The surface our binder covers is a patchwork of helices and loops, with exposed tryptophans and other hydrophobic side chains lying among arginines. It belongs to a NadR/Ttd14 AAA domain-containing protein from Cytophagales. Every structure and every effect on binding that follows is a computer prediction, with no laboratory measurement behind it.

Here is the target: MPLYIISGGPGAGKTTLLGALRAAGFAGADEVSRQLIQEQVALGSSRVPWRDLAGFAELALARMVADYEAAVQRGGVTFFDRGLPDIVAYLEVAGLPVPAACYAAVDAHPYQPLVFLAPPWAEIYVNDAERWQTFAEATALHGVLRRIYQRLGFAVLELPKTPVAARVAFVRAAAGL

And here is our starting point, a 63-residue helical minibinder: MDDLSDDLDELYEDFKDDKDARREFRNGRPFLPFFDDPEDRRALLRYFRRFAKKFRRRRRRRR

A model of the two together, with the target as the first chain:
Amino acid sequence: MPLYIISGGPGAGKTTLLGALRAAGFAGADEVSRQLIQEQVALGSSRVPWRDLAGFAELALARMVADYEAAVQRGGVTFFDRGLPDIVAYLEVAGLPVPAACYAAVDAHPYQPLVFLAPPWAEIYVNDAERWQTFAEATALHGVLRRIYQRLGFAVLELPKTPVAARVAFVRAAAGL
Amino acid sequence: MDDLSDDLDELYEDFKDDKDARREFRNGRPFLPFFDDPEDRRALLRYFRRFAKKFRRRRRRRR
């Protein structure tokens, strides 16, 4: 099944790439966190990352599983804006235990073993007072994401630090599309 | 970007002396690096603005 994950930290150009892949005719699955946060706030729920990250991760897991299954039913190529392995990253970065259910979900929902990881790059990263983290912190997160994906059995392909058209070409070539 | 900069400055002024607001912002900080889409960051900032409004005055964008 041609189900690919694109992941990355801040300042990496991931959103632009996913938009360009959709413009090239490939299906996409959106990152789940914004909608989940909005839903929980509307419900008055405490299951948001800053109050209950573990509870939020359960919601994210369920939504990502649903998105995975919808992509299987739809057929064809789908690029996911993050995937189930990113939930492991959320929990580990926060110093929380990763439940066995998260690992079981990763095992039960096999993506293509190639993951495209967008590294931060200085030309598009504005390291100013408005950022929640510095470029050095963004670079450290990239390393954490790489390590987690590799540990979960993925072959990590670093996206080149090039304009988006060349990134699309890189992704297509690596995926044989 | 400039909208994100203005929002952060206003948010910090709203809750810098509010212990509960600072704690929730700090608790959310480990998750923030996973937001690289400006719209996702704006959605999170809208939540923190509503939280700050609960304890302090409403904020407006500057510039």

The binder's second helix sets F31 and F34 against hydrophobic patches around the target's Y90, while its first and third helices meet the target's W132 and, for the third, W50. Each round mutates the incumbent, the leading design at that moment, and is judged against it.

Round one combines P33T, F34M, F35Q and D40Y, and predicted affinity falls. In the incumbent, binder P33 lies against target Q133, F34 nestles among target R82, A89, Y90, V93 and L141, F35 covers target S33 and I37, and D40 forms a salt bridge with target R34. The variant cannot be placed reliably. Losing two aromatic rings and a charge pair could explain that, but we cannot divide the blame.

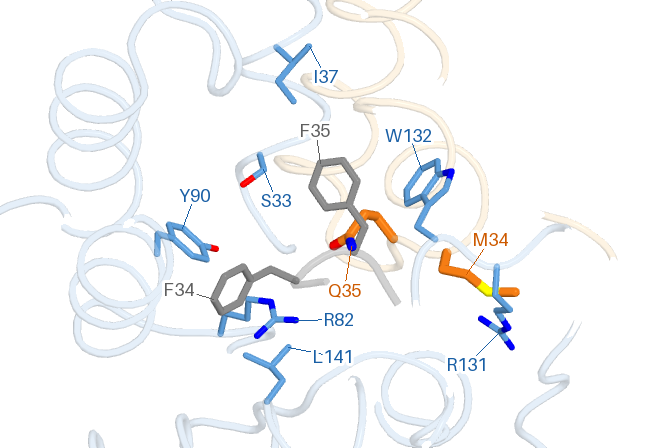
F34M and F35Q, overlaid on the earlier pose near target S33, I37, R82 and Y90, with old side chains gray, new ones orange and target residues blue. In every panel, a dashed line is a polar contact in that particular model; some don't hold up in repeat predictions, and the text doesn't count them.

Round two makes a single mutation, R29S. Predicted affinity falls, and the binder's position becomes uncertain. The arginine, in the second helix, only grazes target W132, so its contacts hardly explain the loss.

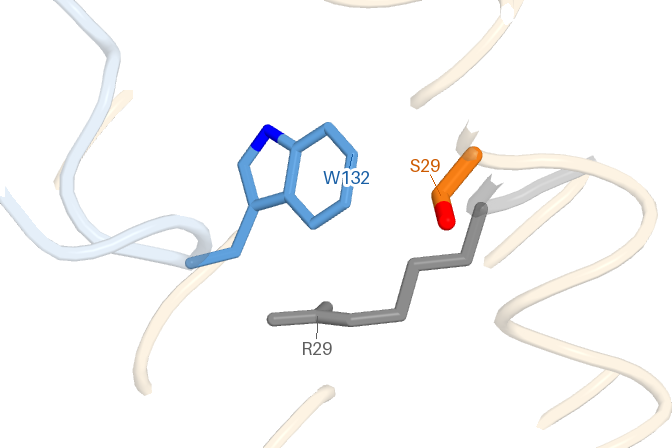
R29S beside target W132.

With E24N, in round three, predicted affinity rises. The glutamate, also in the second helix, forms a salt bridge with target R51; asparagine stays against that arginine without the charge. Elsewhere, binder L4 and D7 gain contact with target I37 and Q38, and binder R41 is no longer close to the like charge of target R131. The benefit may come from this wider adjustment. E24N is carried forward.

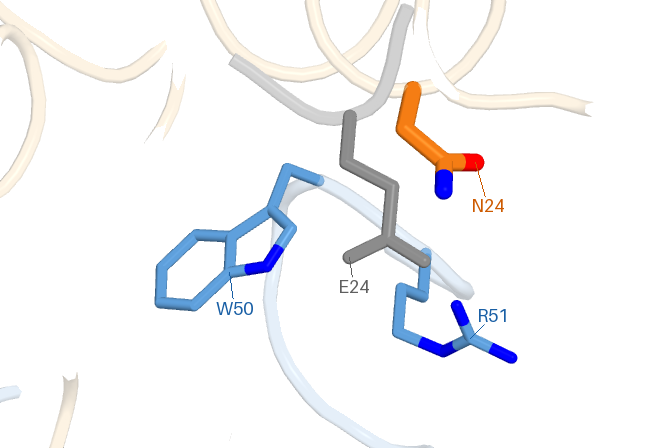
E24N with target W50 and R51.

Round four brings D7A, E10Q, F34I and D40E, and predicted affinity falls sharply. No dependable complex emerges. Alanine cannot keep binder D7's hydrogen bond to target Q38, and branched isoleucine may fit poorly where the flat F34 ring sits. Binder E10 only brushes target V41, and D40E retains the charge that pairs with target R34, so these look milder, though none is tested alone.

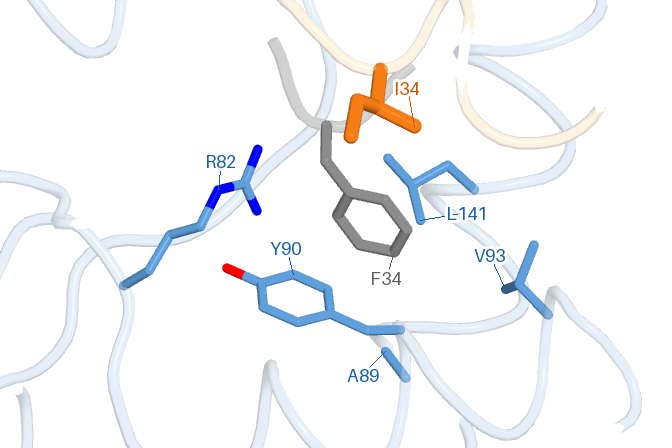
F34I overlaid on the earlier pose, among target R82, A89, Y90, V93 and L141.

Next come N24S, P30Y, F34Y and D36N, and predicted affinity falls a long way, leaving the arrangement unresolved. Binder N24 had been against target R51, and P30 against target V93 and A94, where tyrosine needs much more room. F34Y brings a hydroxyl to a largely hydrophobic pocket, while D36N removes the loop charge that pairs with target K14 and R82. Any of these could contribute.

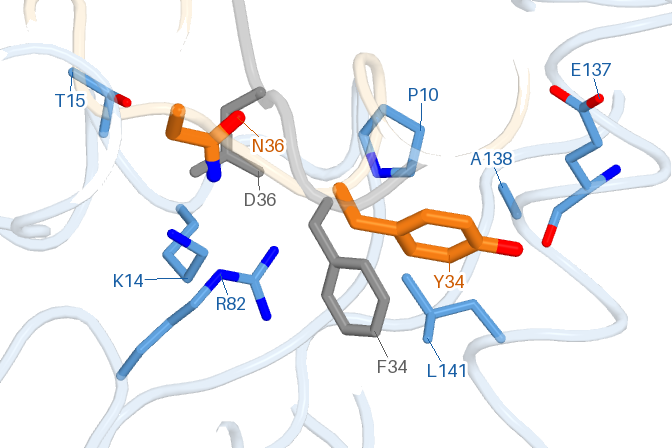
F34Y and D36N overlaid on the earlier pose, near target K14, R82 and L141.

Round six pairs L4A with Y47F. Predicted affinity falls, with no trustworthy placement. Binder L4, in the first helix, rests against target R34, I37 and Q38, and alanine offers much less surface. Binder Y47, in the third, both touches and hydrogen-bonds to target W50; phenylalanine keeps the ring but lacks the hydroxyl. Either loss might matter.

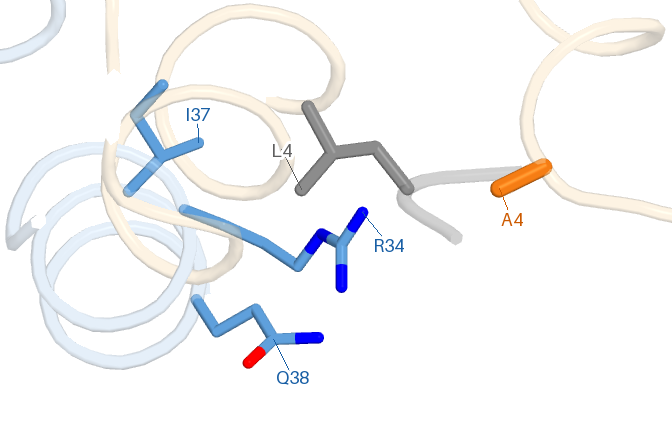
L4A overlaid on the earlier pose, beside target R34, I37 and Q38.

For D2A, N24V, P30F and D36A, in round seven, predicted affinity falls steeply, and the complex is again ill defined. Binder D2 reaches target R34 through a backbone hydrogen bond, which need not depend on its side chain. Valine replaces the polar residue beside target R51, a bulky ring arrives by target V93 and A94, and the salt bridges to target K14 and R82 become impossible. This resembles round five, with the causes just as entangled.

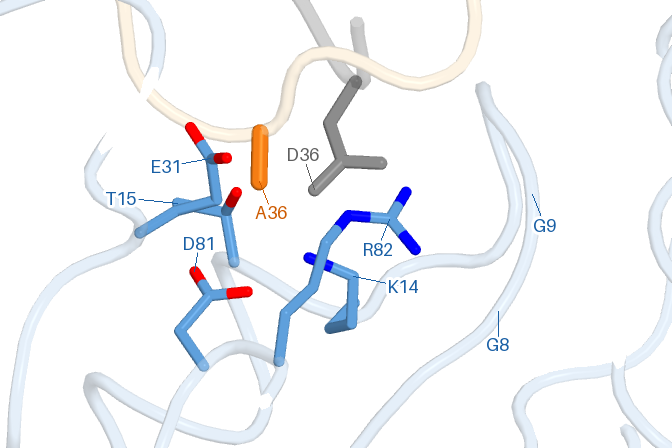
D36A overlaid on the earlier pose, near target K14, D81 and R82.

Round eight tries E10R, G28A, R29K and L44Q. The fall in predicted affinity is large, and the binder finds no convincing position. The first three original residues merely skim target V41, W50 and E137, respectively. Binder L44 leans properly on target W50, so putting polar glutamine there is a plausible cause, though an unproven one.

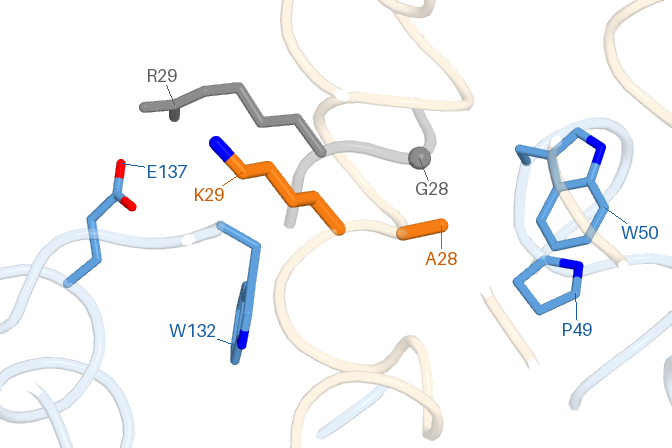
R29K and G28A near target P49, W50, W132 and E137.

Round nine changes only R41N, and predicted affinity falls. This third-helix arginine lies against target P10, whereas the shorter asparagine finds no lasting partner. The binder shifts: its D36 gains hydrogen bonds to the backbone of target G11 and K14, but its L4 leaves target R34 and I37. Arginine's reach may help hold the orientation.

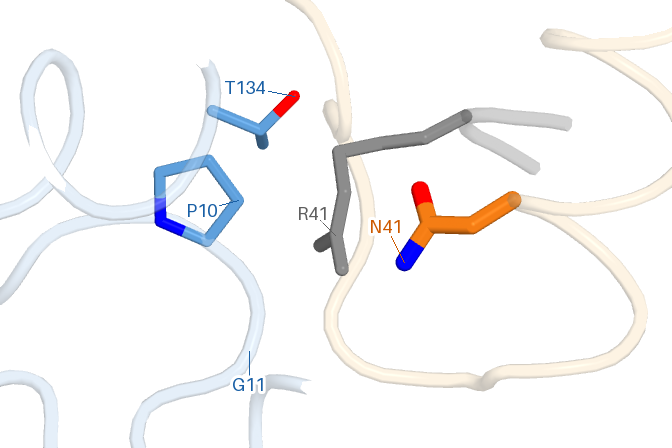
R41N near target P10, G11 and T134.

Round ten combines G28E and R41H; predicted affinity falls. The glutamate turns a faint contact with target W50 into a fuller one with P49 and W50. The histidine trades target P10 for contact with W132 and a hydrogen bond to R131. Binder F31 loses target S33, but the gains make this outcome hard to read from contacts alone.

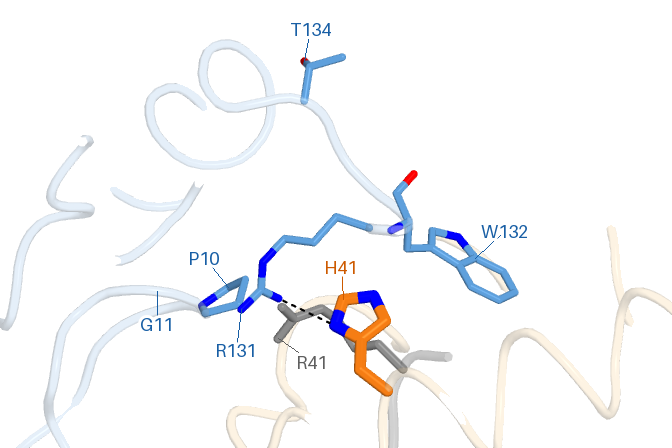
R41H among target P10, R131 and W132.

Round eleven isolates F34L, and predicted affinity falls. The phenylalanine fills the pocket at target A89, Y90, V93 and L141, with a backbone hydrogen bond to R82. With leucine, the binder cannot be located with any assurance. Being hydrophobic is apparently not enough here.

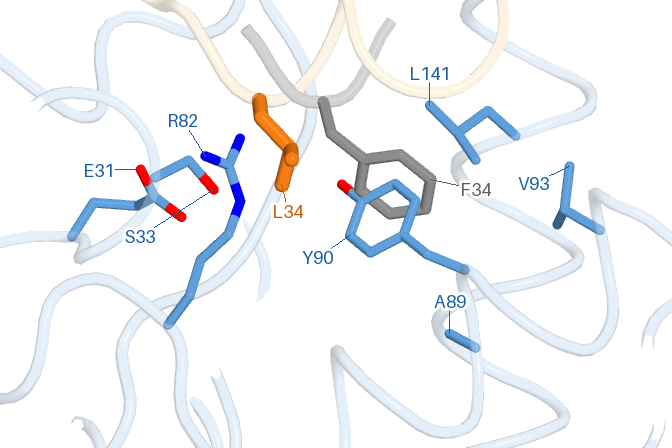
F34L with target R82, A89, Y90, V93 and L141.

Round twelve puts F34V at the same spot. Predicted affinity falls here too. The binder moves, leaving valine outside the pocket and only just reaching target G11 and R131, while binder L32 and F48 gain target W132. Together with leucine, this suggests that short, branched side chains cannot fill that space.

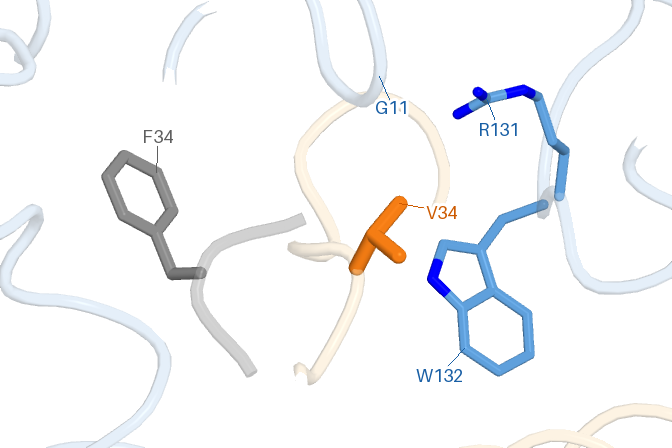
F34V near target G11, R131 and W132, with the old binder overlaid on the new pose.

In round thirteen we have L4M, L8H, E10K and P33D, and predicted affinity falls. The binder repositions, taking residue 4 from target R34, I37 and Q38, and residue 8 from target W50, over to W132. Lysine 10 has no steady partner. Aspartate 33 hydrogen-bonds to target Q133 but gives up the proline's contacts with target P10, E137 and L141. The new polar contacts apparently fail to repay what is lost.

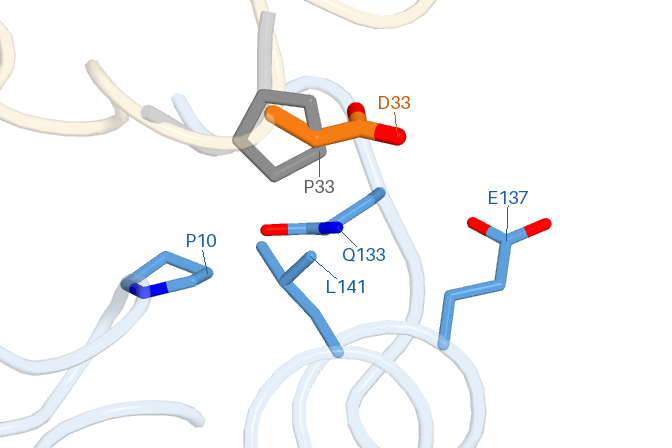
P33D among target P10, Q133, E137 and L141.

Round fourteen makes D3T, P33A, L44Y and F48L, and predicted affinity rises. Again the binder shifts. Alanine 33 leaves the proline's partners for target W132, which binder L4 and L32 also join. Tyrosine 44 spreads beyond the leucine's contact with target W50 to I37 and P49, leucine 48 stays on W50, and threonine 3 loses a marginal contact. Broader hydrophobic coverage may be the advantage, but the credit is shared. All four mutations enter the incumbent.

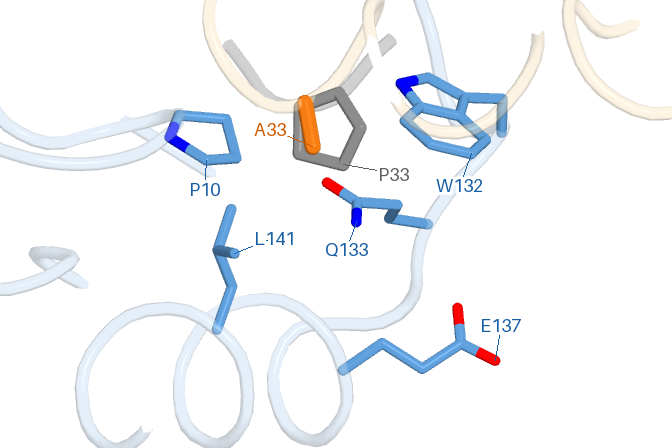
P33A with target P10, W132, Q133 and L141.

Then come D20E, D36T, F51Y and K54E, and predicted affinity rises with them. Binder positions 20 and 54 have no stable target contact before or after, and tyrosine 51 keeps the phenylalanine's place against target W50 and R51. Binder D36, by now hydrogen-bonded to the target backbone from G11 to T15, gives way to a threonine resting on target G9 and P10. Those bonds are dispensable in this setting, though the contacts do not explain the gain. The set is kept.

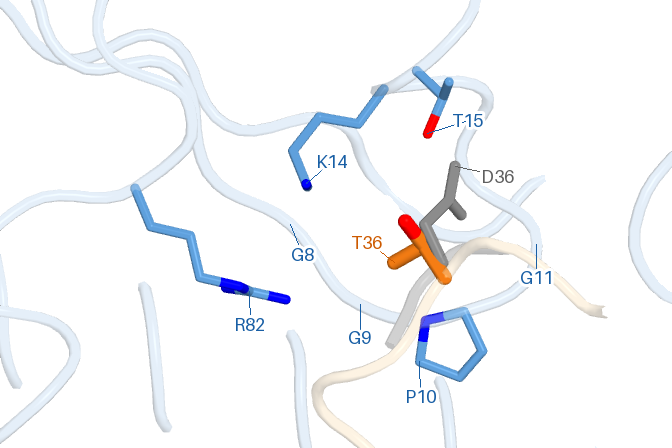
D36T beside target G9, P10, G11, K14 and T15.

Round sixteen pairs P30A with F34M. Predicted affinity rises, and this becomes the incumbent. Alanine gives up the proline's slight contact with target V93 and A94. Methionine retains target V93 and L141, while neighbouring binder F35 moves onto target R82 and A89, and binder L32 gains target W50. The pocket thus still holds an aromatic ring. Recall that round one also had F34M but removed F35, which may explain the difference, although other residues differ too.

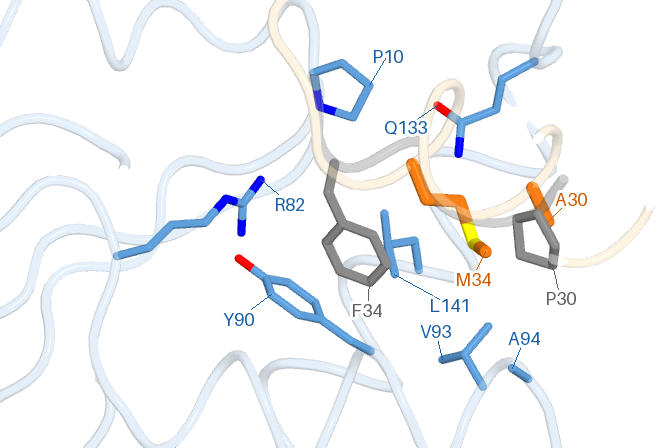
F34M and P30A near target R82, Y90, V93, A94 and L141.

With N27H and T36D, in round seventeen, predicted affinity falls. Histidine firms up the asparagine's light contacts with target L53, A94 and L96, and aspartate sits more closely than threonine against target P10. However, binder M34 exchanges target V93 for Y90 and a backbone hydrogen bond to R82, and binder F35 loses target R82 and A89. Disturbing that shared pocket may outweigh the gains.

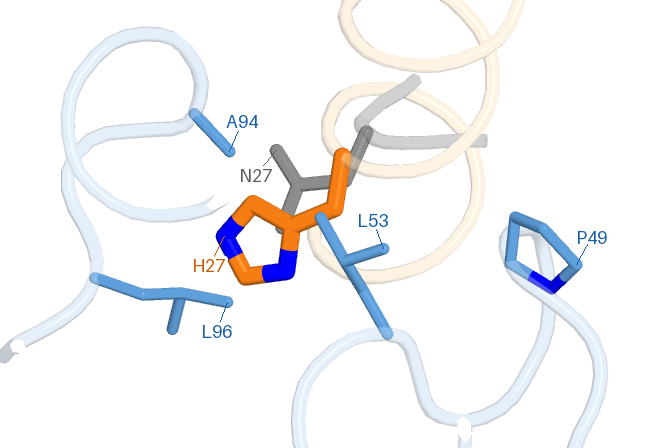
N27H with target P49, L53, A94 and L96.

Round eighteen introduces L32P and Y47M, and predicted affinity falls heavily. Binder L32 spans target W50 and W132; proline holds neither and may distort the second helix. Methionine 47 keeps target I37 and W50 but loses the tyrosine's contact with V41. The binder shifts, and its L4 and A33 leave target W132. Losing the grip on that tryptophan is a likely cause, though the two mutations are not separated.

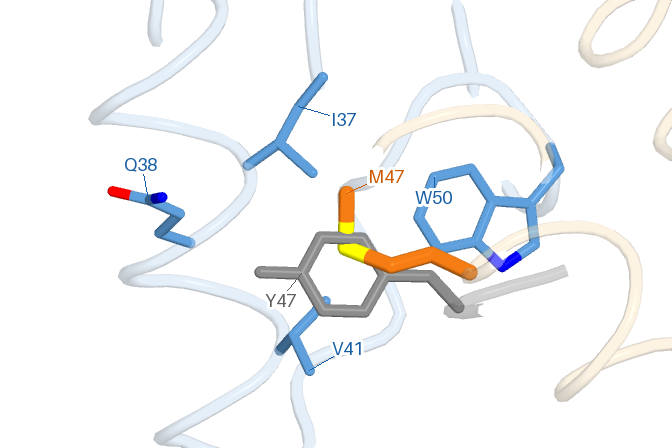
Y47M among target I37, Q38, V41 and W50.

The best design overall is therefore the one from round sixteen, with a confidently modelled interface and predicted affinity far above the start. It carries D3T, D20E, E24N, P30A, P33A, F34M, D36T, L44Y, F48L, F51Y and K54E.

Its sequence is: MDTLSDDLDELYEDFKDDKEARRNFRNGRAFLAMFTDPEDRRAYLRYLRRYAKEFRRRRRRRR

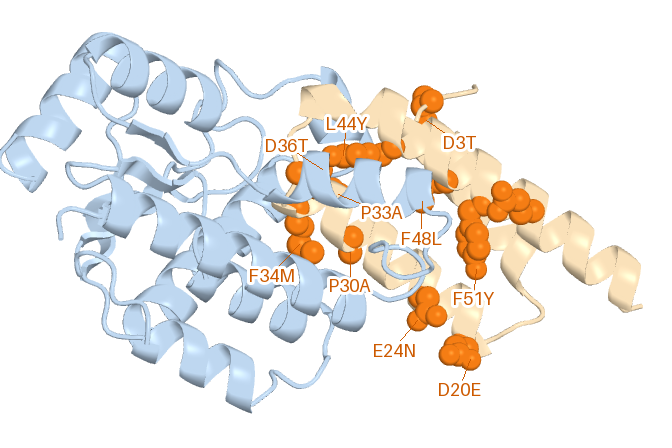
The whole final complex, target pale blue and binder pale orange, with side chains that differ from the start as orange spheres.

So what does this target want? The predictions favor an aromatic ring in the pocket around target R82, A89, Y90 and L141, supplied either by binder F34 or by F35 with a flexible methionine beside it. Binder F31 adds another ring against target P49, L53, F56 and Y90. They also favor covering both tryptophans: target W132 with binder L4, L8, a small A33 and a long R41, target W50 with binder Y47, L48 and Y51, and both at once with binder L32. Binder Y44 and Y47 extend that cover to target I37.

Around the edge, the favored design has a neutral asparagine at 24 by target R51, threonine at 36, and aspartates at 37 and 40 paired with target R34, although only the asparagine was shown to help on its own. The predictions argue against leucine or valine at binder 34, serine at 29 and asparagine at 41, and, less directly, against proline at 32, bulky rings at 30 and glutamine at 44. Above all, they give little reason to chase an extra hydrogen bond at the expense of the hydrophobic fit.